Biochemist: The target is the bacterial citrate lyase acyl carrier protein, with this sequence: MEIIKDALAGTLESSDVMVRIGPCDEPGIHLELESLVKQQFGNAIERVARETLAKLGVERAHVVIDDKGALECVLRARVQAAVMRAAEQTEIQWGAI

The starting design is a 69-residue minibinder: QSIYEILRELLREFKKDPKDKKTRNKLRKIAKKLRKSGEKIIAQFIEKLLKVEHPEKREYLREVVLSFL

The two are predicted to dock like this:
């Protein structure tokens, strides 16, 4: 799935996470993370985000995550929506969900 | 009240009682309206949400629908 425009999903509200994704010419996922729980859970948040992106077949992107204490399922959902918006995807990859 | 505000309320009700037939029927009707208006992606996630029995997968899909509102 190719990221062709900037998009976002989520909010900066308590227990939510804002995920912003945009195109990148360099290979790989270039991820920036801010989190209220970064010291304790930053590696897990990044791993979940990278796993979700890999499942969706995203190989090149800039990703900015601003976490306000979201559950993992919320994080995965926001990544899913941001990717679909940014790729202008019209078909759902049910195998990756 | 917009269709998206109605959907958001239904998704809250669905979380409280995922098996309620009245809520499920309303969600099916909204998914049908969304398909007709060209919102095919949101509609497909709602339809999948109604088919999934596993609580963790169901909650994930509910949050995915919310992410598009």
């Amino acid at each position: 799935m190719e990221i062709i425009k900037d998009a976002l999903a989520g909010t900066l509200e308590s227990s939510d996470v804002m995920v912003r994704i945009g195109p990148c010419d360099e290979p790989g996922i270039h991820l920036e993370l801010e989190s209220l729980v970064k010291q304790q859970f930053g590696n897990a948040i990044e791993r979940v985000a990278r796993e979700t992106l890999a499942k969706l077949g995203v190989e090149r992107a800039h990703v900015v995550i601003d976490d306000k204490g979201a559950l993992e399922c919320v994080l995965r959902a926001r990544v899913q929506a941001a990717v679909m918006r940014a790729a202008e995807q019209t078909e759902i990859q049910w195998g990756a969900i | 009240q917009s269709i998206y505000e109605i959907l958001r309320e239904l998704l809250r009700e669905f979380k409280k009682d995922p098996k309620d037939k009245k809520t499920r029927n309303k969600l099916r009707k909204i998914a049908k309206k969304l398909r007709k208006s060209g919102e095919k992606i949101i509609a497909q996630f709602i339809e999948k949400l109604l088919k999934v029995e596993h609580p963790e997968k169901r909650e994930y899909l509910r949050e995915v629908v919310l992410s598009f509102l």

Where does it sit?

Structural biologist: Its third and fourth helices lie against a helical stretch of the target and the loop that follows. There the target offers nonpolar residues such as V74, A77, A81, M84, I92, W94 and I97, alongside polar R78, Q80 and R85. All the structures and binding outcomes we discuss are computed, and none is measured.

Biochemist: The starting design is our running best. What does the binder replacement K57E do?

Structural biologist: K57, in helix 4, hydrogen-bonds to the backbone of target I97. With glutamate, the modelled interaction gets weaker. E57 finds no steady partner, probably because it cannot donate that bond. Binder Q44 gains a hydrogen bond to the backbone of target T90, but binder I41 and F45 lose touch with target I92 and M84, respectively.

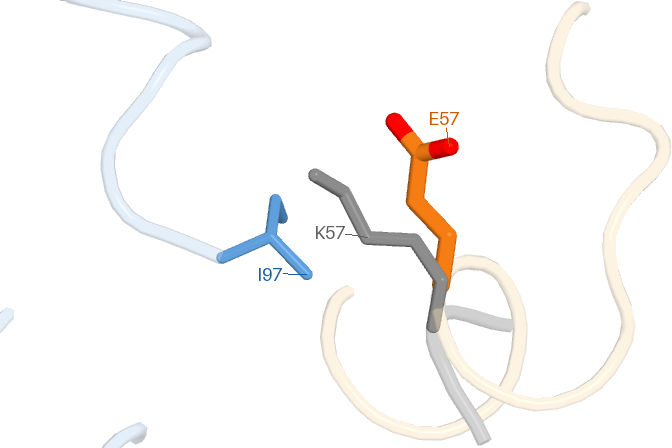
K57E near target I97, with the old side chain gray, the new one orange and target residues blue. Only one of the repeated predictions is pictured each time, with dashes for its possible hydrogen bonds; the text goes by what most predictions agree on, which may be fewer bonds.

Biochemist: What about E63W, in the same helix?

Structural biologist: E63 rests against target V74 and holds target R78 through a salt bridge and a backbone hydrogen bond. The modelled interaction gets far weaker, and the mutant has no reliable placement. In these surroundings, the bulky ring may be unable to settle well enough to repay the lost charge pair.

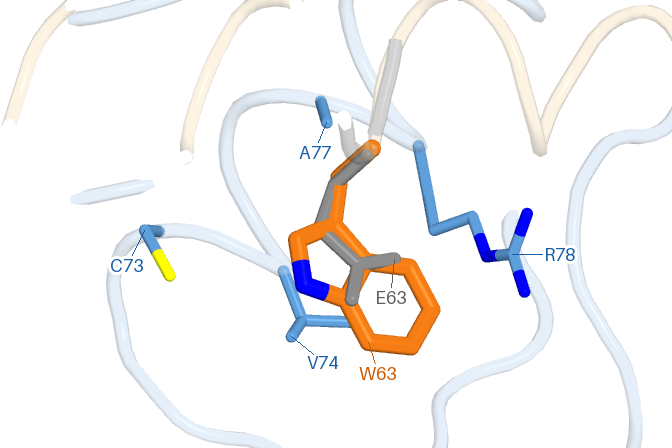
E63W beside target C73, V74, A77 and R78.

Biochemist: And Q44Y, in helix 3?

Structural biologist: Q44 leans on I92 in the target's loop. Tyrosine makes the modelled interaction much weaker. No trustworthy arrangement emerges, so I can only suggest that a rigid ring fits poorly where flexible glutamine lies.

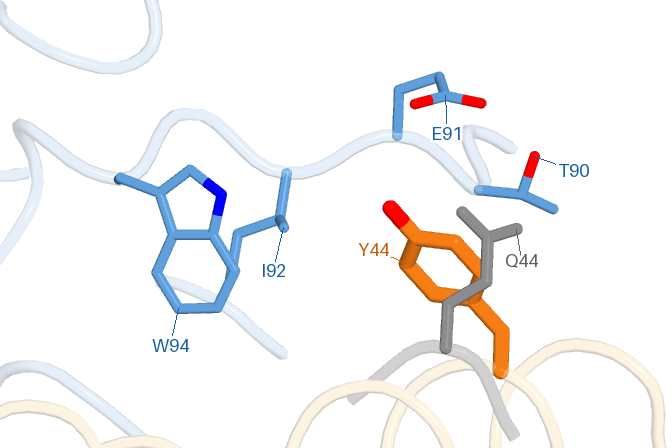
Q44Y with target T90, E91, I92 and W94.

Biochemist: How does K48R fare?

Structural biologist: K48, also in helix 3, lies against target W94. Although the charge is preserved, the modelled interaction gets far weaker. The binder's position becomes uncertain, and contacts don't explain why. Perhaps arginine's broad tip is harder to accommodate.

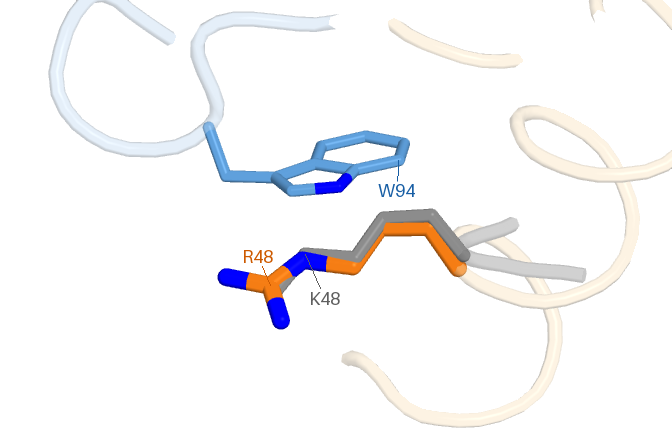
K48R next to target W94.

Biochemist: What happens with Y60F?

Structural biologist: Y60, in helix 4, touches target R76, A77 and I97 and hydrogen-bonds to target Q80. Here the modelled interaction gets stronger. F60 keeps those neighbours and packs against Q80 in place of the bond. The ring seems to be what matters, and burying the hydroxyl may cost more than its bond returns. This mutant becomes the running best.

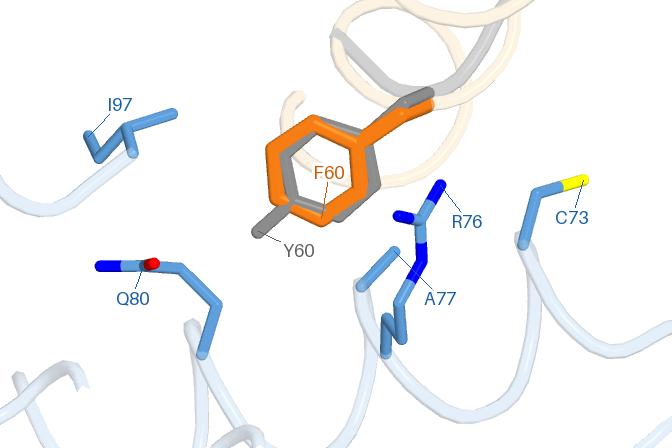
Y60F among target R76, A77, Q80 and I97.

Biochemist: With F60 carried forward, what does Q44E do?

Structural biologist: Q44 still contacts target I92. The modelled interaction becomes much weaker, with no dependable pose. Glutamate is nearly glutamine's shape, so the charge or the lost amide may be responsible. Tyrosine lacks that amide too.

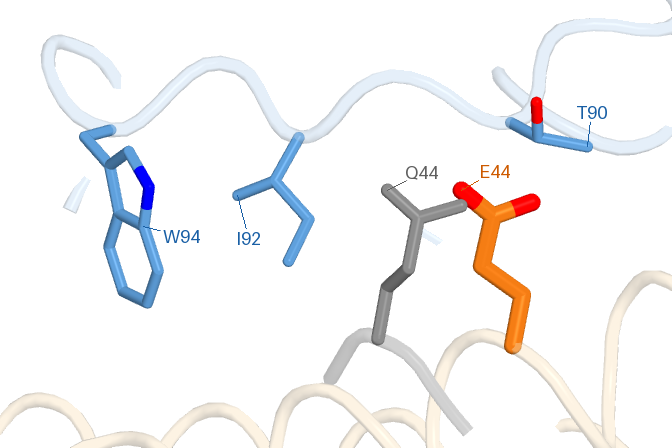
Q44E near target T90, I92 and W94.

Biochemist: And E63W on this running best?

Structural biologist: E63 has the same contacts with target V74 and R78. Again the modelled interaction gets far weaker, and the binder cannot be placed with confidence. Removing the hydroxyl at binder position 60 apparently isn't enough to accommodate this tryptophan.

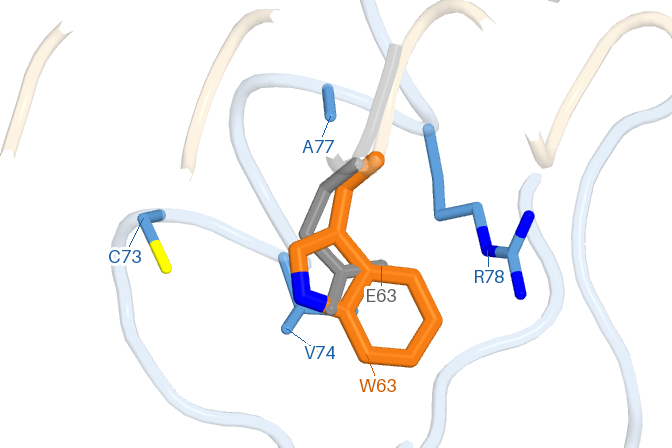
E63W with target C73, V74, A77 and R78.

Biochemist: What about F68W?

Structural biologist: F68, at the end of helix 4, sits against target A81, M84 and R85. A much weaker modelled interaction results. There are no reliable new contacts to inspect, but the larger ring may not fit as this helix currently lies.

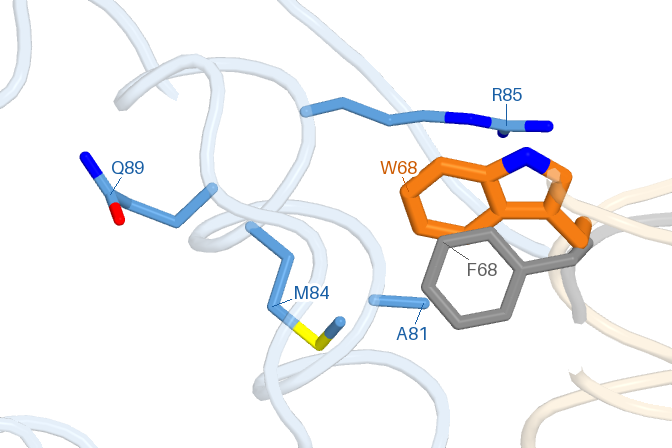
F68W beside target A81, M84, R85 and Q89.

Biochemist: And next door, S67M?

Structural biologist: S67 hydrogen-bonds to target R78 and has a backbone hydrogen bond with target R85. With methionine, the modelled interaction gets far weaker and the docking is unresolved. Losing the hydroxyl and adding bulk near those arginines could both contribute.

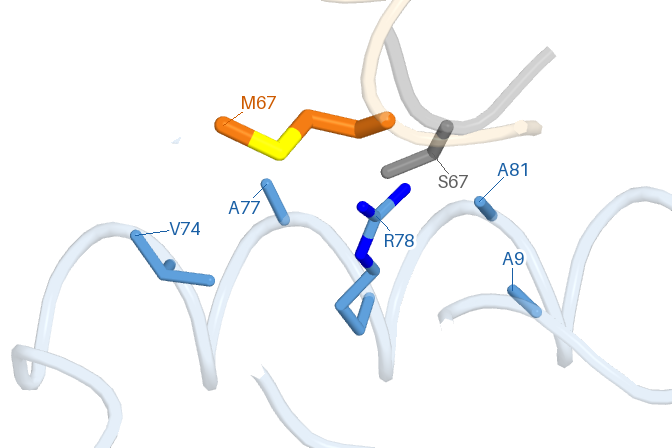
S67M near target V74, A77, R78 and A81.

Biochemist: What does the pair E63W/F68W give?

Structural biologist: E63 engages target V74 and R78, while F68 covers target A81, M84 and R85. The modelled interaction is much weaker than for the running best. No convincing complex appears, so neither tryptophan seems to compensate for the other.

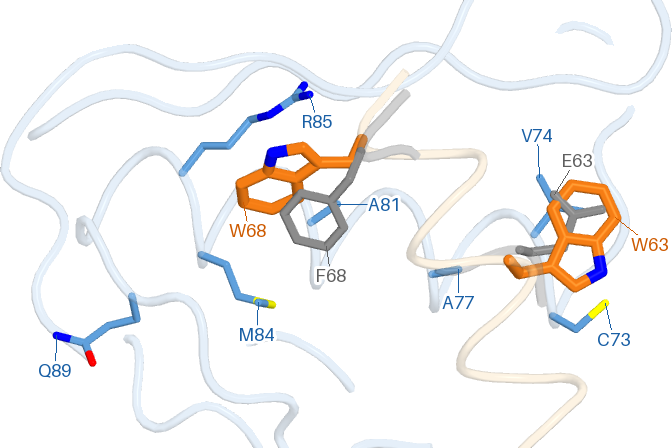
E63W/F68W with target V74, A77, A81, M84 and R85.

Biochemist: And Q44E/E63W?

Structural biologist: Q44 meets target I92, and E63 meets target V74 and R78. Once more the modelled interaction gets far weaker, leaving the pose in doubt. Any difficulties of the separate replacements presumably persist, and a negative charge on helix 3 doesn't appear to substitute for the one removed from helix 4.

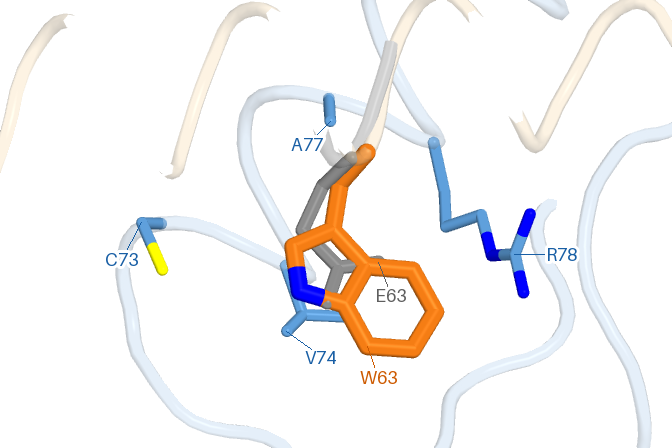
E63W, from Q44E/E63W, near target C73, V74, A77 and R78.

Biochemist: How about Q44E/F68W?

Structural biologist: These positions touch target I92 and the target's A81, M84 and R85 patch, respectively. Together the replacements make the modelled interaction much weaker. The mutant has no clear placement, just as with either replacement alone.

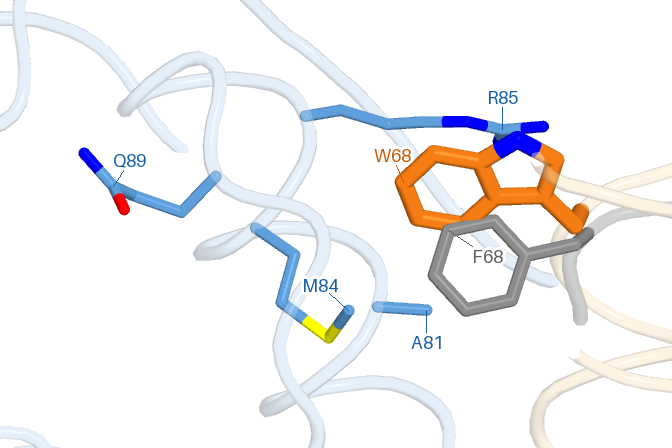
F68W, from Q44E/F68W, near target A81, M84, R85 and Q89.

Biochemist: What happens with E63W/V64S?

Structural biologist: E63 contacts target V74 and R78, and its helix neighbour V64 presses on target A77 and Q80. The modelled interaction gets stronger, making this the running best. W63 lies against target V74 and R78, and S64 hydrogen-bonds to target Q80. Binder F45, F60 and F68 give up their packing with target M84, Q80 and R85, respectively.

Since E63W alone is unfavourable in the same design, V64S is what makes the difference when W63 is present. The smaller serine may let the helix settle so that the tryptophan fits. No mutant tells us what V64S does by itself.

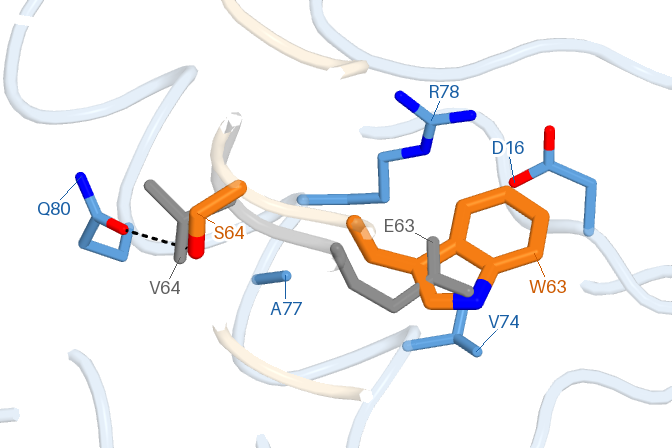
E63W/V64S among target D16, V74, A77, R78 and Q80.

Biochemist: The binder now carries F60, W63 and S64. What does F68W do here?

Structural biologist: F68 now touches only target A81 and M84. This time the modelled interaction gets stronger. W68 keeps both contacts and also reaches target R85, where its broad ring could lie along the arginine. The changes at binder positions 63 and 64 have probably altered the space available. W68 joins the running best.

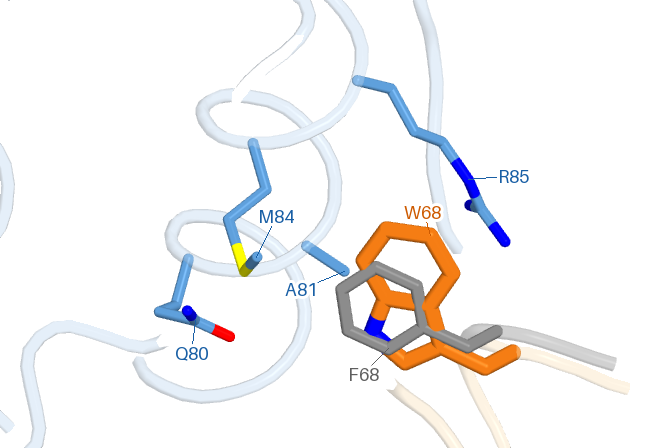
F68W beside target Q80, A81, M84 and R85.

Biochemist: What about W63R?

Structural biologist: In the running best, W63 contacts target D16, V74 and R78. With arginine, the modelled interaction gets far weaker, and no credible pose remains. Arginine might pair with D16, but it sacrifices the aromatic surface and could be repelled by R78.

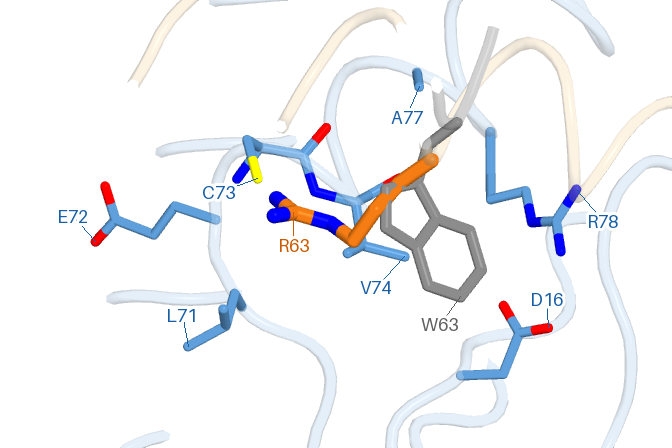
W63R laid onto the earlier design's pose, with target D16, V74, A77 and R78.

Biochemist: And E59K/W63H?

Structural biologist: E59, in helix 4, touches target C73, while W63 spans target D16, V74 and R78. The modelled interaction turns much weaker. K59 still meets C73. H63 keeps V74 and makes a backbone hydrogen bond with R78, but no longer packs against D16 or R78. The smaller ring may cover too little, although the charge reversal at binder position 59 could also matter.

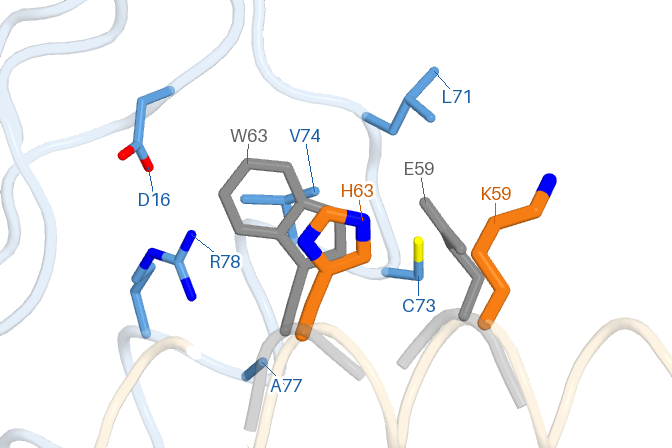
E59K/W63H with target D16, C73, V74 and R78.

Biochemist: Back in helix 3, what does F45D do?

Structural biologist: F45 nestles among target I92, W94 and I97. The modelled interaction gets far weaker, without a well-defined complex. A short, charged side chain probably leaves this hydrophobic patch unfilled and is costly to take out of water.

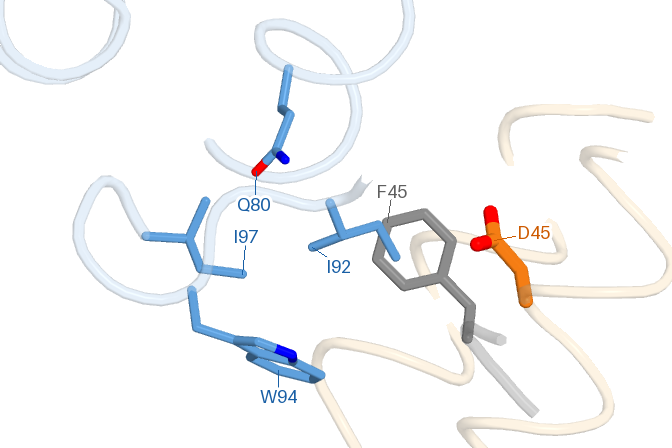
F45D among target Q80, I92, W94 and I97.

Biochemist: How does F60Y/L66I fare?

Structural biologist: F60 lies against target R76, A77 and I97, while L66, also in helix 4, only grazes target R78. For this pair, the modelled interaction gets much weaker. Both new residues keep those contacts, and Y60 doesn't recover its bond to target Q80. Binder K57 gains a hydrogen bond to the backbone of target I97, while binder I41 and F45 lose target I92 and I97, respectively. A poorly accommodated hydroxyl would agree with the Y60F result, but the effects of the two replacements cannot be separated.

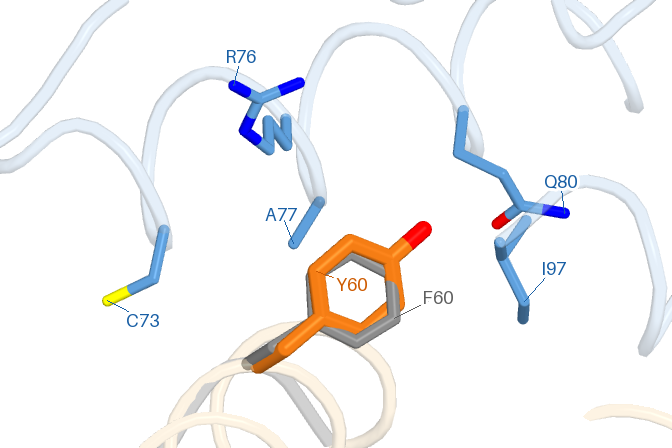
F60Y, from F60Y/L66I, near target R76, A77, Q80 and I97.

Biochemist: Which design is best overall?

Structural biologist: The one carrying Y60F/E63W/V64S/F68W. Its modelled interaction is far stronger than the starting design's, and its interface is confidently predicted. Its sequence is: QSIYEILRELLREFKKDPKDKKTRNKLRKIAKKLRKSGEKIIAQFIEKLLKVEHPEKREFLRWSVLSWL

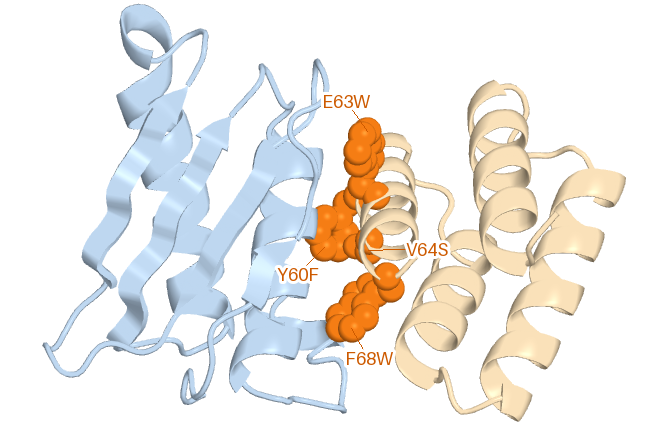
The whole final complex, with the target pale blue, the binder pale orange and side chains that differ from the start as orange spheres.

Biochemist: So what does this target want from a binder?

Structural biologist: The predictions favour aromatic side chains along binder helix 4: F60 against target R76, A77 and I97, W63 across target D16, V74 and R78, and W68 over target A81, M84 and R85. The tryptophans depend on their setting. W63 is favoured only with the small serine at binder position 64, and W68 only once that pair is present. S64 has no steady target contact in the final design, so its role may be to make room. Binder position 67 appears to need a small hydrogen-bonding residue near the target's arginines.

On helix 3, the predictions favour keeping hydrophobic F45 against target I92, W94 and I97, with Q44 and K48 alongside. Binder I41 also touches target M84 and I92, though no mutant probes it.

In the binder, they disfavour aspartate at 45, tyrosine or glutamate at 44, arginine at 48 or 63, glutamate at 57 and methionine at 67. They also disfavour tryptophan at 63 or 68 while V64 remains, so added bulk on this helix is best judged together with its neighbours.